Q: The target is a GIY-YIG domain-containing protein from the Patescibacteria group: MCRDHWFVYMLRCADGSLYTDVTDDVEGAIHDHNNGGGTAYTRTRQPVFLTYSEEYMNRRDAQRRAASIRRLKRAEKERLLVVANLSALEGPATA

The starting binder is an antibody Fv: VH: QVQLQESGPGLVKPSETLSLTCTVSGGSSGPGLILWTWIRQSPGKGLEWIGHINQFGNTAYNPSLKSRLTISIDTSKTQFSLKLSSVTAADTAIYYCVRLKVEELDDIWGQGTMVTVSS VL: DIQMTQSPSSLSASVGDRVTITCQASQDVRNYVNWYQQKPGKAPKLLIYDASKLQTGVPSRFSGSGSGTDFTFTISSLQPEDIATYFCQHIYRGRSAFGGGTKVEIK

A model of the two together, with the target as the first chain:
């Protein structure tokens, strides 16, 4: 089901740092970051992996949330990832 | 100020479905990841995390309860609910609803409601 | 499943005593452990988060330490108002579990 227009997403970079941005296509953004199409920040920190995302119905709300996440302390960002259950290690319960 | 209140029947017969609603009042918490959470406590025993739902509808359930458990949130996000099917006496407990704001680890608890499973 | 094994289940101490409670997680949960205080008839109250950080308004006699699997909660000088049951909790990888609790009494 396609019900998304915009996503706030967080990437774990190769140096262990966290990167936050907004996109309407999370899979495409990740591909770009890992194939030289990312930002100055992510180009030197490949490979990157998706660790968190949130869906929004409009770009402005997603941008506001991304700005809020960027201002969080590192420990707060890390708690968001751990608690939000977006880890591939947990997998869906049906598997 | 945000306040939470549990509501639902205090007595449920074995094999039936326990259904509780948590009503949220006092306005919105603003942006952030919020986990709308159910926790229960057997009298004289410990606390048990049941599960949660975030504002986007994503759920996580205690594996021991997962097969009988549904947590849902209404479209206005002023209520969230718990359904636990096929209850037994082991499900007798005080049930709490909790709002957890993940980034700041700010939790707000309801007062709790006693649910007894008995014939 | 990550279980939290808490000990002791109860203890009795004098006012002014140092009280220590431990929790062991069945798997590495890094520092994502909370400690709660619960008085009879009330909902639990968060005292310590991220293993060692004091929640706003909590007296400094309460402290926590540990990481990985072994966690300790300490009351440096027990006060009469500290009579309660204490619980550890992990919140890790989208799930949570509580320890069995420790009832603390004044002798």

Where do they meet?

A: All structures and outcomes here are computed predictions, not measurements. HC and LC mark the binder's heavy and light chain residues, numbered sequentially along each chain; unprefixed residues are the target's.

The site centers on a target helix carrying R79, L80, V82, V83 and A84. HC L33, HC V102, LC Y32 and CDR-L3 gather around it, while HC F56 rests on strand residues E54 and Y56. Salt bridges join HC E103 to R65 and LC D50 to R79. Each mutant is compared with the parent sequence, meaning the best design so far.

Q: What does LC Y92->L do?

A: This CDR-L3 tyrosine lies against V82. The mutant ranks lower and is dropped. It cannot be placed reliably on the target, so its contacts offer no explanation.

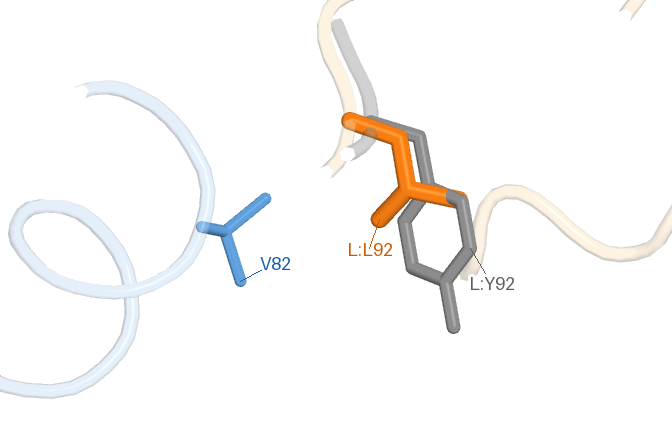
LC Y92->L near V82, with the old side chain gray, the new one orange and target residues blue. Here and below, any dashes link polar atoms that lie close in one sampled model; a bond that most other predictions lack is treated as absent in the text.

Q: And LC Y92->E?

A: Replacing the same V82 contact with an acid is predicted to be damaging, so tyrosine stays. The binding geometry is again uncertain, though a charge may sit poorly beside nonpolar V82.

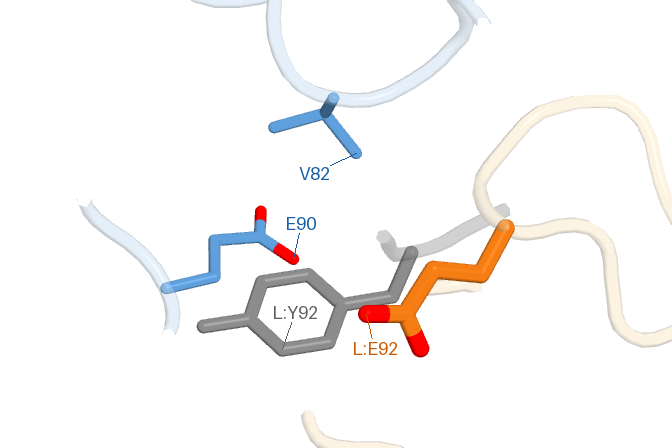
LC Y92->E with V82 and E90.

Q: What about HC E104->F?

A: This CDR-H3 glutamate only grazes R79. The mutation is computed to be favorable and joins the parent sequence. The ring settles against L72 and E76, probably burying surface the glutamate leaves unused. CDR-L3 gains backbone hydrogen bonds to V83 and N85, and LC K53 no longer crowds the like-charged R79, although HC L33 loses Y52 and HC L35 loses V83.

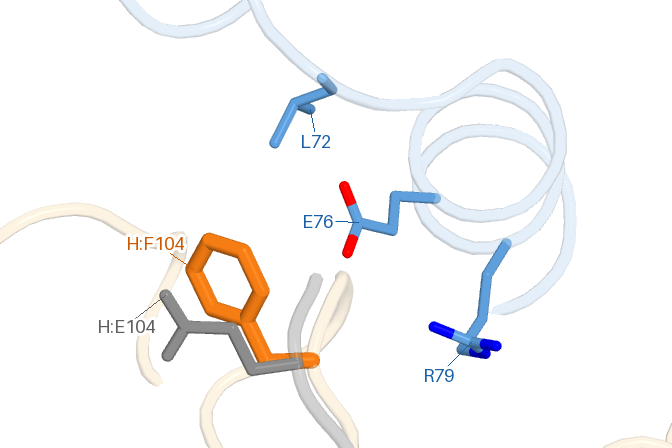
HC E104->F with L72, E76 and R79.

Q: How does LC Y49->H fare?

A: This framework tyrosine brushes R79. The mutant ranks about level and is not kept. Histidine is equally peripheral, which may be why little changes, though LC R93 loses its hydrogen bond to N85.

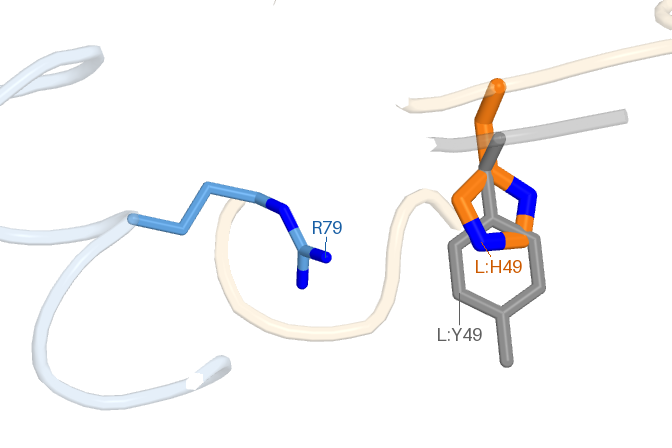
LC Y49->H beside R79.

Q: What happens with HC N54->D/F56->S?

A: In CDR-H2, the asparagine skims L86 and the phenylalanine rests on E54 and Y56. The pair is predicted to be tolerated, leaving the parent sequence unchanged. Aspartate makes no lasting contact, serine just reaches E55, and the LC R93 bond to N85 disappears. The mutations could be individually neutral or could cancel out.

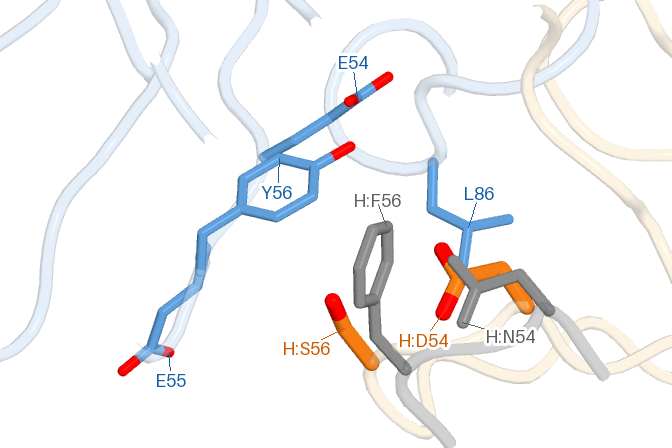
HC N54->D/F56->S with E54, E55, Y56 and L86.

Q: And HC V102->I?

A: This CDR-H3 valine sits against L80 and V83. The mutant ranks far lower, so valine stays. No dependable complex emerges, but a plausible reading is that this spot has no room for an extra carbon.

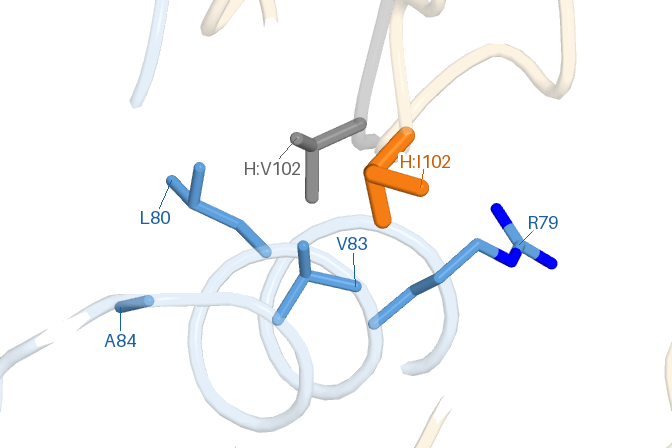
HC V102->I with R79, L80, V83 and A84.

Q: What comes of HC N58->R/LC I91->L?

A: The CDR-H2 asparagine hardly reaches L86, while the CDR-L3 isoleucine presses on V83. Together the mutations are predicted to be advantageous, and both carry forward. Arginine lightly touches L89, leucine keeps the V83 contact, and LC R93 loses its bond to N85. Longer reach or a better nonpolar fit might help, but neither mutation can be credited alone.

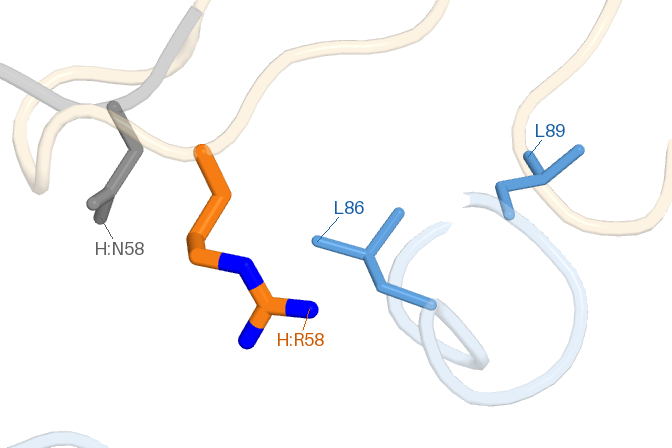
HC N58->R with L86 and L89.

Q: What about HC Y61->L?

A: This CDR-H2 tyrosine has no consistent target contact. The mutation is computed to be neutral and is left out. Leucine has none either, which probably explains the indifference.

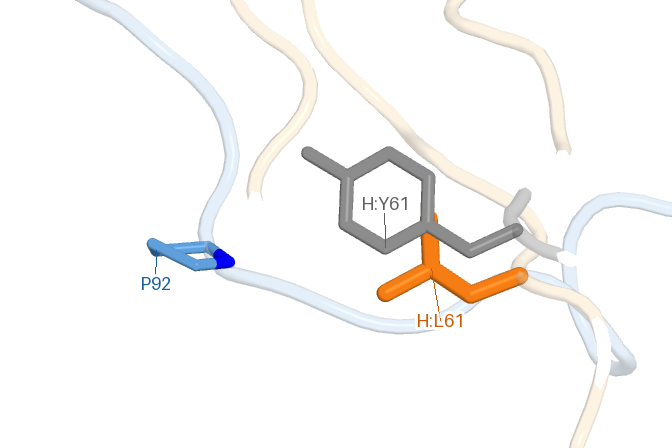
HC Y61->L with P92.

Q: And HC K101->I?

A: This CDR-H3 lysine also lacks a stable partner on the target. The mutant ranks higher and becomes the parent sequence. Isoleucine finds no partner either, and HC E103 loses a contact with E76, so the contacts do not explain the gain. An effect on loop shape is possible.

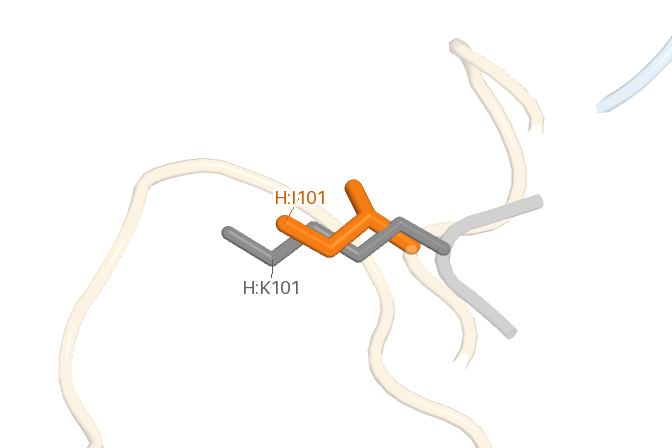
HC K101->I, with no target residue near enough to draw.

Q: What does HC G32->A do?

A: This CDR-H1 glycine grazes R65. Alanine is predicted to be tolerated but is not adopted. It remains at the fringe of R65, while neighboring HC P31 gains packing on R65 and backbone hydrogen bonds to R65 and S68. Extra contacts need not bring a net benefit.

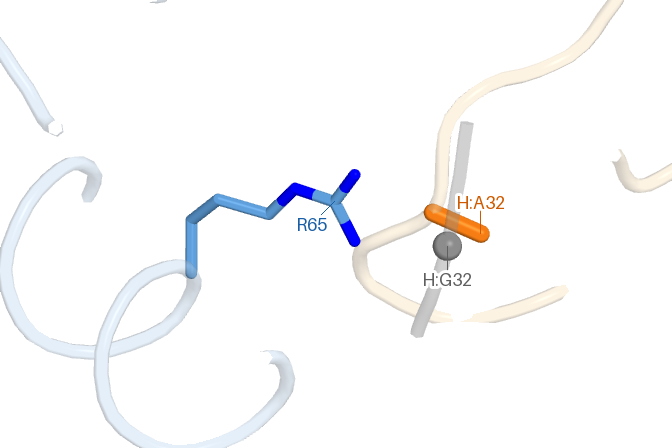
HC G32->A beside R65.

Q: How about LC R93->G?

A: This CDR-L3 arginine hydrogen bonds to V82, backbone to backbone. The mutant ranks about the same, so arginine stays. Glycine keeps that bond and adds one to N85, suggesting the side chain is dispensable. Elsewhere, HC L33 regains Y52 and LC G94 loses its bond to V83.

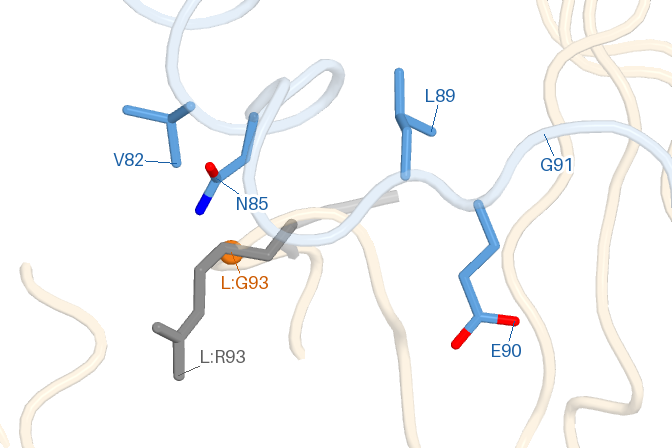
LC R93->G with V82, N85, L89, E90 and G91.

Q: And HC L33->D?

A: This CDR-H1 leucine covers L80 and A84. The mutation is computed to be strongly unfavorable and is discarded. Aspartate still touches L80 and hydrogen bonds to Y52, but loses A84 and lies close to negatively charged E54. Repulsion and the cost of burying a charge likely outweigh the new bond.

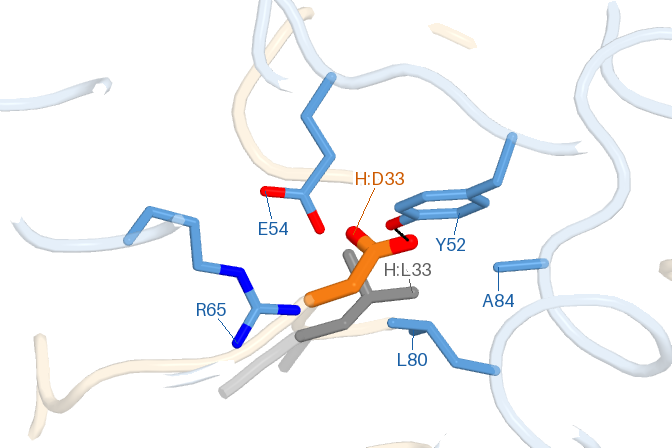
HC L33->D with Y52, E54, R65, L80 and A84.

Q: What happens with LC R93->E?

A: This reverses the charge of the residue whose backbone bonds to V82. It is predicted to be tolerated, and the parent sequence stands. The bond survives, again suggesting that the main chain does the work here. HC R58 also settles onto L89.

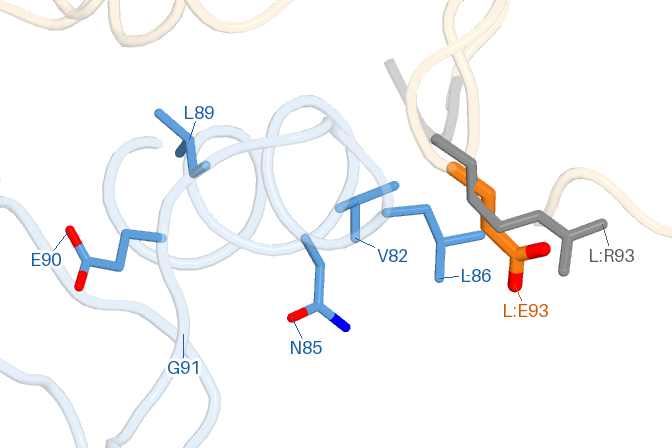
LC R93->E with V82, N85, E90 and their neighbors.

Q: What about HC N54->D alone?

A: In the current parent sequence, this asparagine has no persistent target contact. The mutant ranks higher and is carried forward. Aspartate makes none either, but HC R58 now hydrogen bonds to the S53 backbone and lies against L89. The acid may help orient that arginine. The earlier, neutral double mutant lacks both HC R58 and the HC F56 ring, and either could account for the difference.

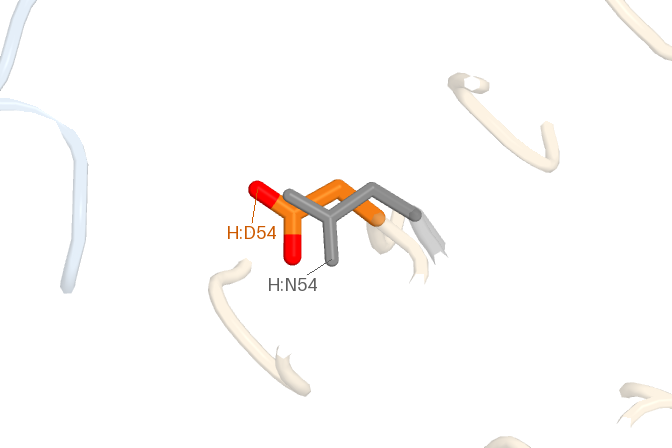
HC N54->D, with no target residue within drawing range.

Q: And LC R95->S?

A: This CDR-L3 arginine does not steadily engage the target. The mutation is computed to be neutral and is not retained. Serine is no more engaged, so the position probably contributes little.

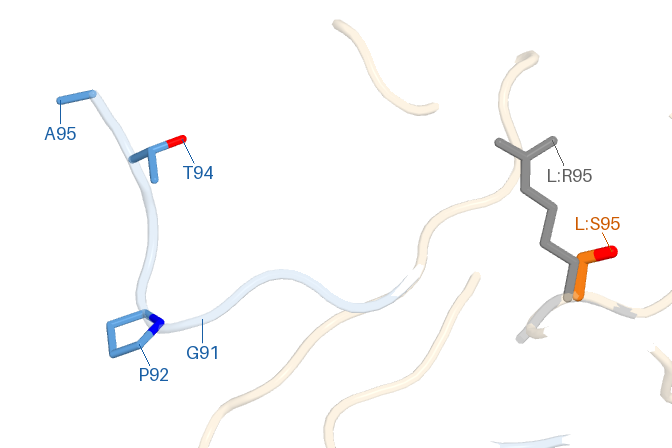
LC R95->S with G91, P92, T94 and A95.

Q: How does HC L33->Y fare?

A: The leucine now nestles among Y52, L80 and A84. Tyrosine is predicted to be damaging, so leucine remains. The ring keeps L80 and A84 but loses Y52, perhaps because it is too bulky to fit the same way.

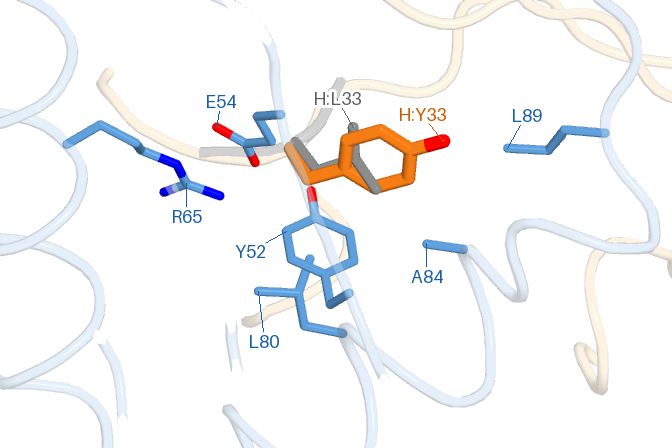
HC L33->Y with Y52, L80, A84 and nearby residues.

Q: What does HC F56->Y do?

A: The phenylalanine lies on E54 and Y56. The mutant ranks lower and is set aside. Tyrosine hydrogen bonds to both but stops packing against Y56. Those bonds may not repay the lost packing and the removal of water from the hydroxyl.

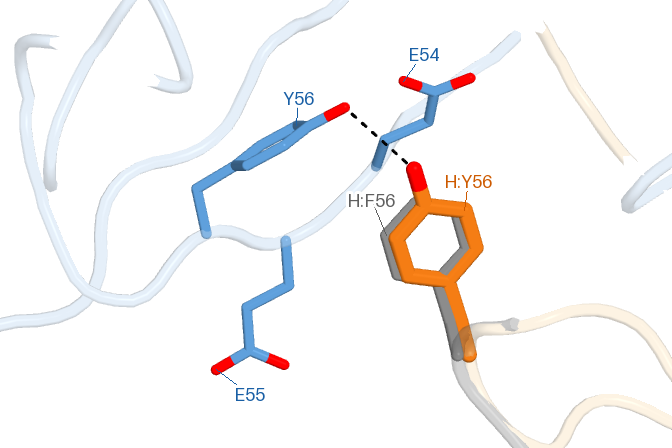
HC F56->Y with E54, E55 and Y56.

Q: And LC Y92->S?

A: The tyrosine still leans on V82. Serine is predicted to be tolerated, without displacing the parent sequence. It scarcely reaches V82, while LC Y32 loses R79 and LC G94 loses its bond to V83. The ring thus seems nonessential here. The contacts do not show why leucine and glutamate fare worse; serine's small size or the changed parent sequence may matter.

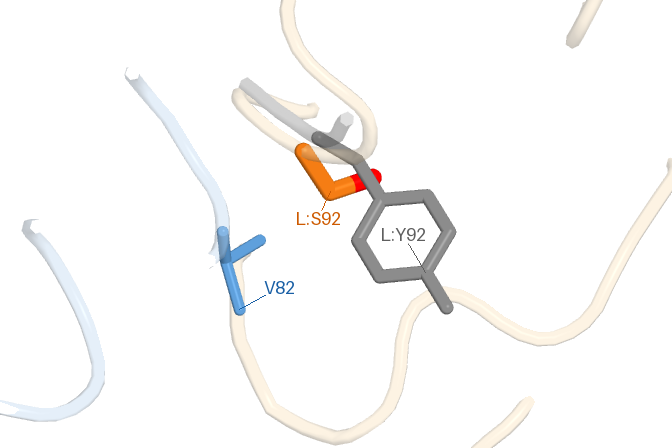
LC Y92->S beside V82.

Q: Which design is best overall?

A: The one carrying HC N54->D/N58->R/K101->I/E104->F and LC I91->L: VH: QVQLQESGPGLVKPSETLSLTCTVSGGSSGPGLILWTWIRQSPGKGLEWIGHIDQFGRTAYNPSLKSRLTISIDTSKTQFSLKLSSVTAADTAIYYCVRLIVEFLDDIWGQGTMVTVSS VL: DIQMTQSPSSLSASVGDRVTITCQASQDVRNYVNWYQQKPGKAPKLLIYDASKLQTGVPSRFSGSGSGTDFTFTISSLQPEDIATYFCQHLYRGRSAFGGGTKVEIK

It ranks far higher than the start, and its interface is predicted with confidence.

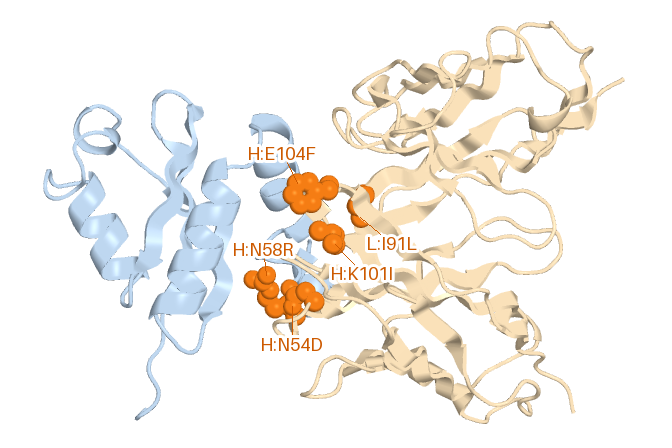
The final complex, with the target pale blue, the binder pale orange and side chains that differ from the start as orange spheres.

Q: What does this target want from a binder?

A: The predictions favor closely fitted nonpolar side chains around the target helix: leucine at HC 33 against Y52, L80 and A84, valine at HC 102 against R79 and V83, and an aliphatic residue at LC 91 on V83. Phenylalanine suits both flanks, at HC 104 over L72 and E76 and at HC 56 over E54 and Y56.

The best design keeps the salt bridges from HC E103 to R65 and LC D50 to R79, though no mutant tests them. CDR-L3 holds V82 and V83 through backbone hydrogen bonds, leaving latitude in the side chain at LC 93. The predictions also favor isoleucine at HC 101 and aspartate at HC 54 alongside HC R58, apparently as indirect support.

They argue most strongly against an acid at HC 33 and against enlarging HC V102 even to isoleucine. They also disfavor tyrosine at HC 33 or HC 56, and leucine or glutamate at LC 92. On this surface, trading a snug nonpolar contact for new hydrogen bonds is expected to weaken binding.